# Fitting a nanobody to a bacterial single-stranded DNA-binding protein

Let's begin with an arginine. It sat on a strand of our target, a bacterial single-stranded DNA-binding protein, offering a charged tip and a long aliphatic stem to a nanobody's CDR1 loop.

Here was the target: MSINVCTFSGRLGRDSEARYTPSGTAILEFSLAVDTGFGDKKSSFWLRCAMFGDRGQKLSQYLLKGQQVIVSGEFSPREYQAKDGTTKLSMDLRVGTVELIGGKQDGGYRDSPPPPQPKPQSSAAPSTRKPATFDDMDDDIPF

And here was the starting nanobody: QVQLQESGGGLVQPGGSLRLSCAASGTDFGSYYMGWYRQAPGKERELVASIFFDGDPDYAESVEGRFTISRDNVKNTLYLQMNSLKPEDTAMYYCRDFWTDSWGQGTQVTVSS

Numbering each chain sequentially, that arginine was the target's Arg48. Every complex was modelled, and every binding outcome was a prediction rather than a measurement.

## 1. G30N/Y59I

The binder's Gly30, in CDR1, hydrogen-bonded through its backbone to target Arg48, while Tyr59, in CDR2, grazed target Pro22 and Ser23. Predicted binding under G30N/Y59I was impaired, so the starting design stayed. No reliable pose emerged. Position 30 may have lacked room for a side chain, but either mutation could have been responsible.

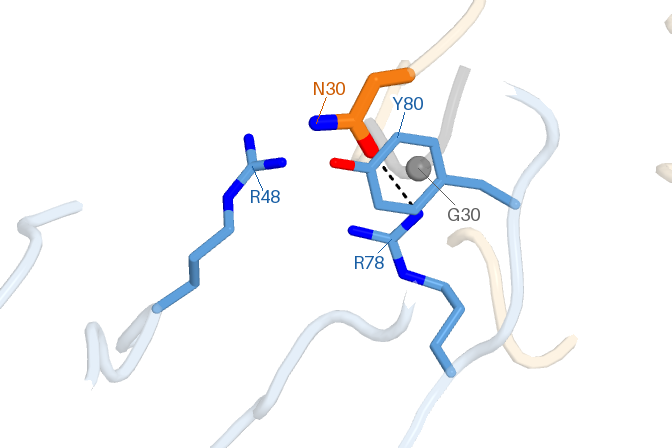
G30N, with the old side chain gray, the new one orange, and target Arg48, Arg78 and Tyr80 blue. These views use one predicted model apiece and draw its polar contacts as dashes; only those that persist from model to model count as bonds in the text.

## 2. D58G

Asp58, in CDR2, lay against target Thr21 and Pro22 and hydrogen-bonded to Thr21 and Ser23. Of the starting design and the D58G variant, the better predicted binder was the starting design. The variant could not be placed with confidence, perhaps because glycine had no carboxylate to accept those bonds.

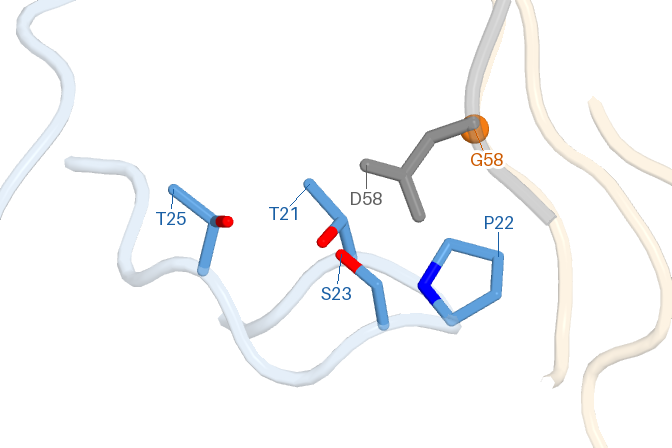
D58G laid onto the earlier pose, with target Thr21, Pro22 and Ser23.

## 3. D28H/Y33P

In CDR1, Asp28 brushed target Tyr80 and Lys119, and Tyr33 rested on target Arg19, Ile27 and Glu29. With D28H/Y33P, engagement was expected to suffer, and the pair was dropped. The pose was uncertain. Proline removed an aromatic ring and may have distorted the backbone, though its effect was not isolated.

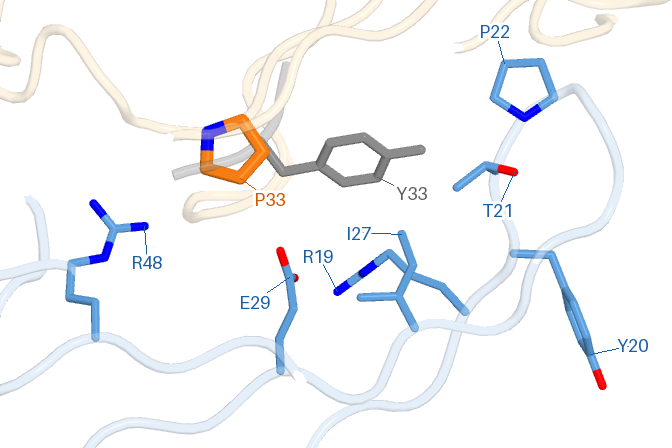
Y33P laid onto the earlier pose, with target Arg19, Ile27 and Glu29.

## 4. T27I

Thr27, in CDR1, only skimmed target Tyr80, Ala82 and Gln121. The predicted call on T27I was greatly enhanced binding, making this the best design so far. Ile27 settled against target Tyr80 and formed a backbone-to-backbone hydrogen bond with Lys83. A larger, nonpolar side chain probably suited the tyrosine ring better.

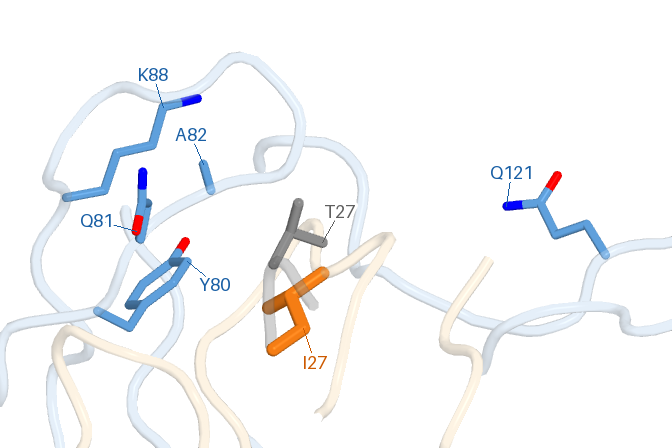
T27I with target Tyr80, Gln81 and Ala82.

## 5. S50F/F98R

Ser50, in CDR2, touched target Pro22, and Phe98, in CDR3, leaned on target Arg19. Modelling suggested that S50F/F98R severely hindered recognition, and neither mutation was kept.

Phe50 reached target Thr21, Pro22 and Ile27. Arg98 formed salt bridges with target Glu17 and Glu29 but sat near the positive Arg19. The pose shifted, and binder residues 28, 29 and 52 lost contacts. Crowding or repulsion may have outweighed the new bridges.

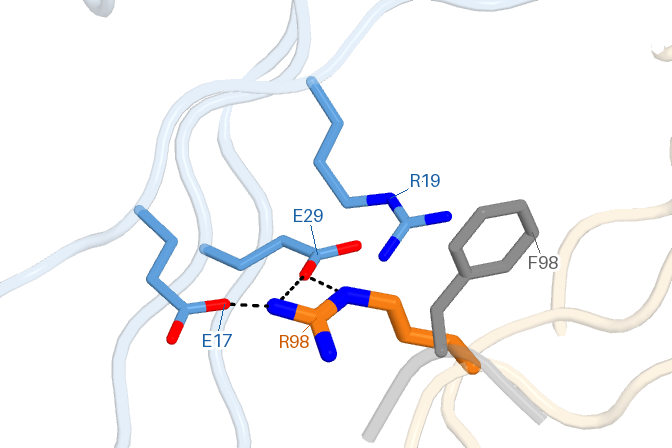
F98R with target Glu17, Arg19 and Glu29.

## 6. Y32F

Tyr32, in CDR1, pressed against target Arg48 and Asp92 and hydrogen-bonded to the backbone of Cys49 and Ala50. Applied to this binder, Y32F yielded looser predicted binding, so tyrosine stayed. Phe32 touched those same residues and target Glu29, while binder Val74 gained a backbone bond to target Gln81. In this setting, those gains apparently did not repay the tyrosine's lost hydrogen bonds.

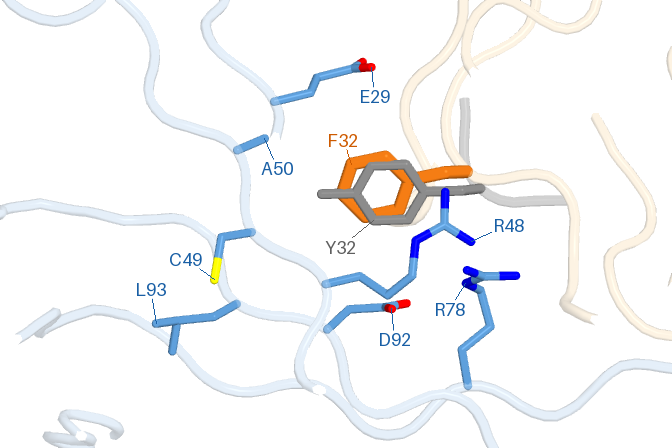
Y32F with target Arg48, Cys49, Ala50 and Asp92.

## 7. G30D

Back in CDR1, Gly30 still made its backbone bond to target Arg48. Computed binding under G30D was badly impaired, and glycine remained. There was no dependable pose. Aspartate might seem a natural partner for arginine, but the loop probably needed glycine's small size or backbone freedom.

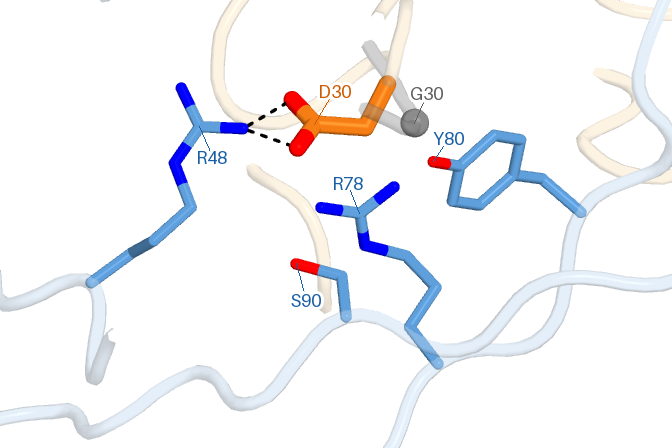
G30D with target Arg48, Arg78 and Tyr80.

## 8. F29R

Next door, the binder's Phe29 lay on target Arg48 and Pro118. Between the best design so far and the F29R variant, the prediction favored the former by a wide margin. The variant found no convincing placement. Trading a ring for a positive charge beside Arg48 plausibly introduced repulsion.

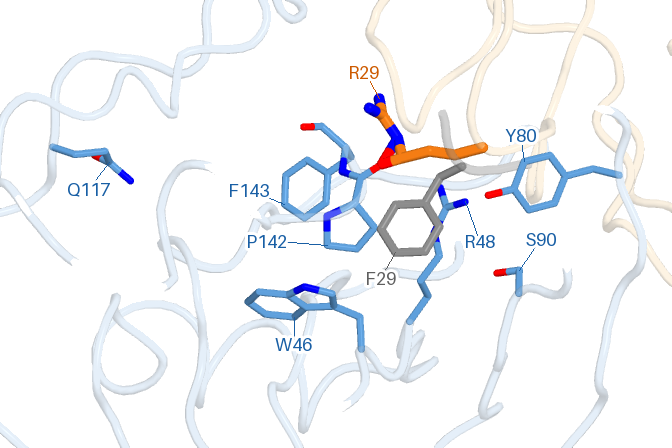
F29R with target Trp46, Arg48 and Tyr80.

## 9. S31G/F52L

Ser31, in CDR1, bonded through its backbone to target Arg78. The binder's Phe52, in CDR2, met target Ile27, Ala50 and the target's own Phe52. With S31G/F52L, engagement was predicted to improve, and both mutations were carried forward.

Gly31 now just grazed Arg78, Leu52 kept target Ala50 and Phe52, and binder Gly30 lost its bond to Arg48. These thinner contacts did not explain the gain, and neither mutation could be credited alone.

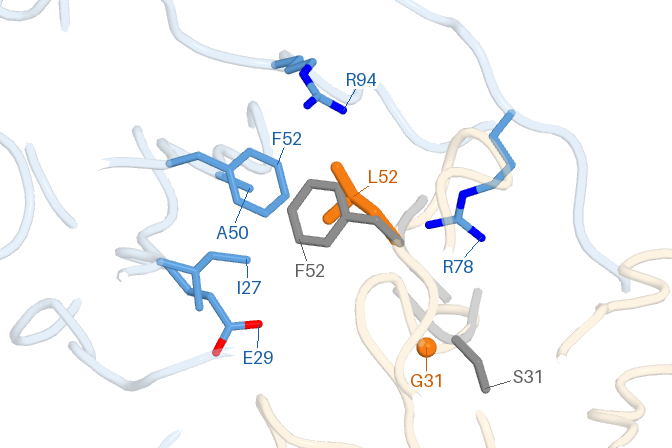
S31G/F52L with target Ile27, Ala50, Phe52 and Arg78.

## 10. F53V

Phe53, in CDR2, spread across target Ser76, Arg78, Asp92, Leu93 and Arg94. For F53V, the predicted call was sharply reduced binding, so phenylalanine stayed. No trustworthy pose came back. Valine was presumably too short to span that patch, where a flat ring could lie against the arginines.

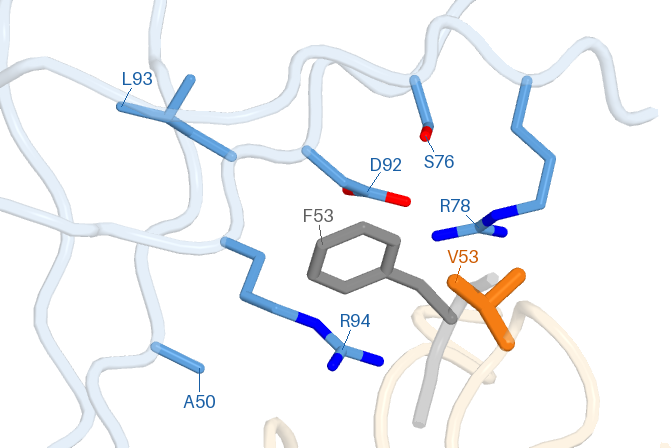
F53V with target Arg78, Asp92, Leu93 and Arg94.

## 11. Y32G

By now, the binder's Tyr32 rested on target Glu29 and Arg48 without its earlier hydrogen bonds. Modelling suggested that Y32G greatly hindered recognition, and it was set aside. The pose was unresolved, but removing the whole ring likely left a gap against the target's strands.

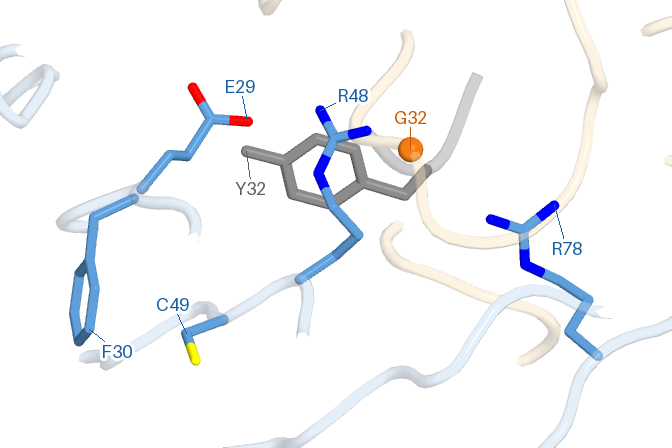
Y32G laid onto the earlier pose, with target Glu29, Arg48 and Cys49.

## 12. F29Y/D56V

Phe29, in CDR1, contacted target Arg48, Tyr80 and Ser90, and Asp56, in CDR2, formed a salt bridge with target Arg94. F29Y/D56V yielded a tighter predicted binder, which became the best design so far.

Tyr29 lay against target Arg48 and Phe143, while Val56 scarcely reached Arg94. Position 29 had kept its ring, and the salt bridge appeared dispensable, but which mutation helped remained open.

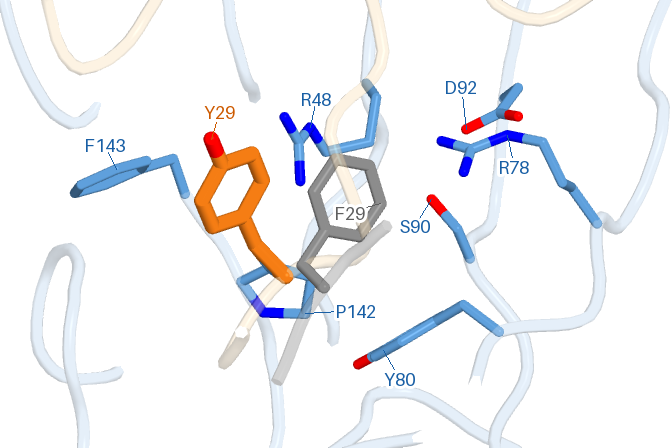
F29Y with target Arg48, Tyr80 and Phe143.

## 13. F98I/W99Y

In CDR3, Phe98 leaned on target Arg19. Its neighbor Trp99 covered target Arg14, Glu29, Phe30 and Phe143, with a backbone bond to Arg14. Predicted binding under F98I/W99Y was heavily impaired, and the pair was discarded.

Ile98 still met Arg19, and binder Phe53 picked up target Ser76, but Tyr99 made only glancing contacts. Losing tryptophan's broad surface was a plausible cause, though the mutations were not separated.

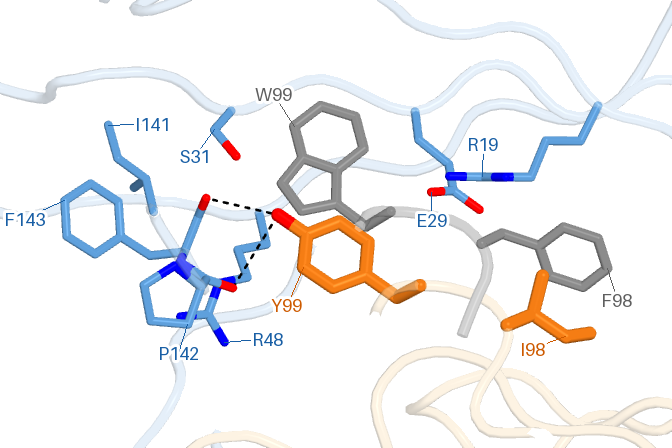
F98I/W99Y with target Arg19, Glu29, Ser31 and Phe143.

## 14. G31I/F53V

The binder's Gly31 now bonded through its backbone to target Arg78, and Phe53 covered target Ala50, Arg78, Asp92, Leu93 and Arg94. Of the best design so far and G31I/F53V, the former was by far the better predicted binder.

Ile31 kept the backbone bond, but Val53 touched only target Ala50 and Phe52. As the pose shifted, binder Tyr32 and Trp99 gained contacts while Gly30 and Leu52 lost some. Since F53V had fared badly alone, the missing ring was the likelier cause.

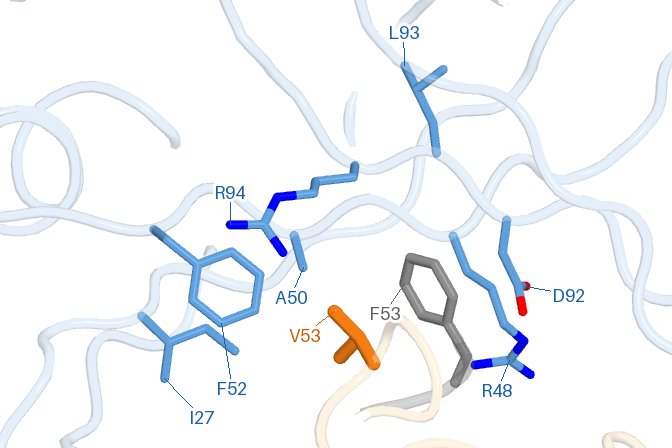
F53V with target Ala50, Phe52, Asp92 and Arg94.

## 15. Y33F/F53I

The binder's Tyr33 sat on target Arg19, Ile27 and Glu29, and Phe53 on the same patch as before. With Y33F/F53I, engagement was expected to fall steeply, and neither mutation was retained. No clear pose was available. Isoleucine, like valine, may have been a poor substitute for a ring, although losing Tyr33's hydroxyl could also have mattered.

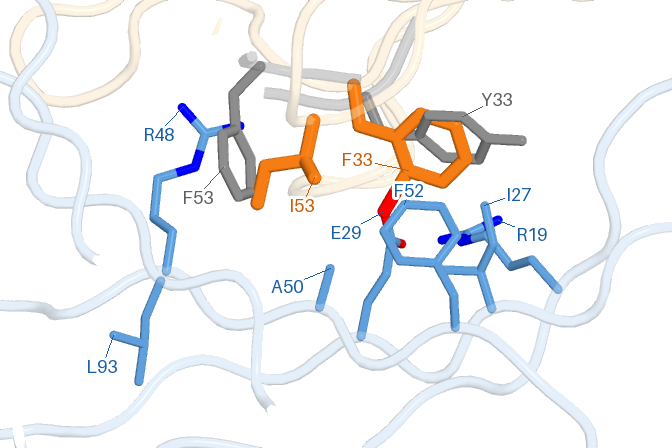
Y33F/F53I with target Arg19, Ile27, Glu29 and Leu93.

## 16. Y32F

The binder's Tyr32 now touched target Glu29, Arg48 and Cys49. The predicted call on Y32F this time was enhanced binding, and it was kept.

Phe32 held those contacts and added target Ala50 and Asp92. Binder Phe53 gained target Ser76, and Trp99 gained target Ser31 and Arg48. Why the reversal? In variant 6, the mutation had cost hydrogen bonds. Here there were none to lose, so shedding the hydroxyl probably let the ring fit more closely.

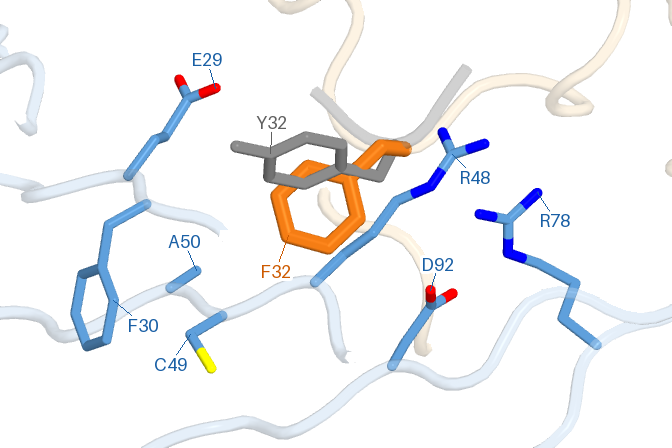
Y32F with target Glu29, Arg48, Ala50 and Asp92.

## What this target wanted

The best design overall carried T27I/F29Y/S31G/Y32F/F52L/D56V. Its interface was modelled with confidence, and its predicted binding was far better than at the start.

Here was its sequence: QVQLQESGGGLVQPGGSLRLSCAASGIDYGGFYMGWYRQAPGKERELVASILFDGVPDYAESVEGRFTISRDNVKNTLYLQMNSLKPEDTAMYYCRDFWTDSWGQGTQVTVSS

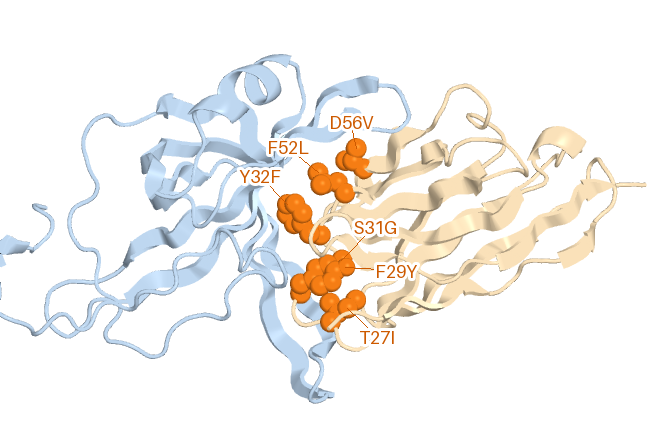
The final complex, with the target pale blue, the binder pale orange and the mutated side chains as orange spheres.

So what should you take home? The predictions favored aromatic rings against this arginine-rich surface: binder positions 29 and 32 on target Arg48, Phe53 on target Arg78 and Arg94, and Phe98 with Trp99 around target Arg19 and Glu29. They also favored nonpolar Ile27 near target Tyr80, glycine at binder position 30, and Asp58 bonding to target Thr21 and Ser23.

They disfavored stripping the ring from binder position 32 or 53, placing arginine at 29, and adding a side chain at 30. New salt bridges were no guarantee of better predicted binding, and the hydroxyl at position 32 seemed worth keeping only while it had a hydrogen-bond partner.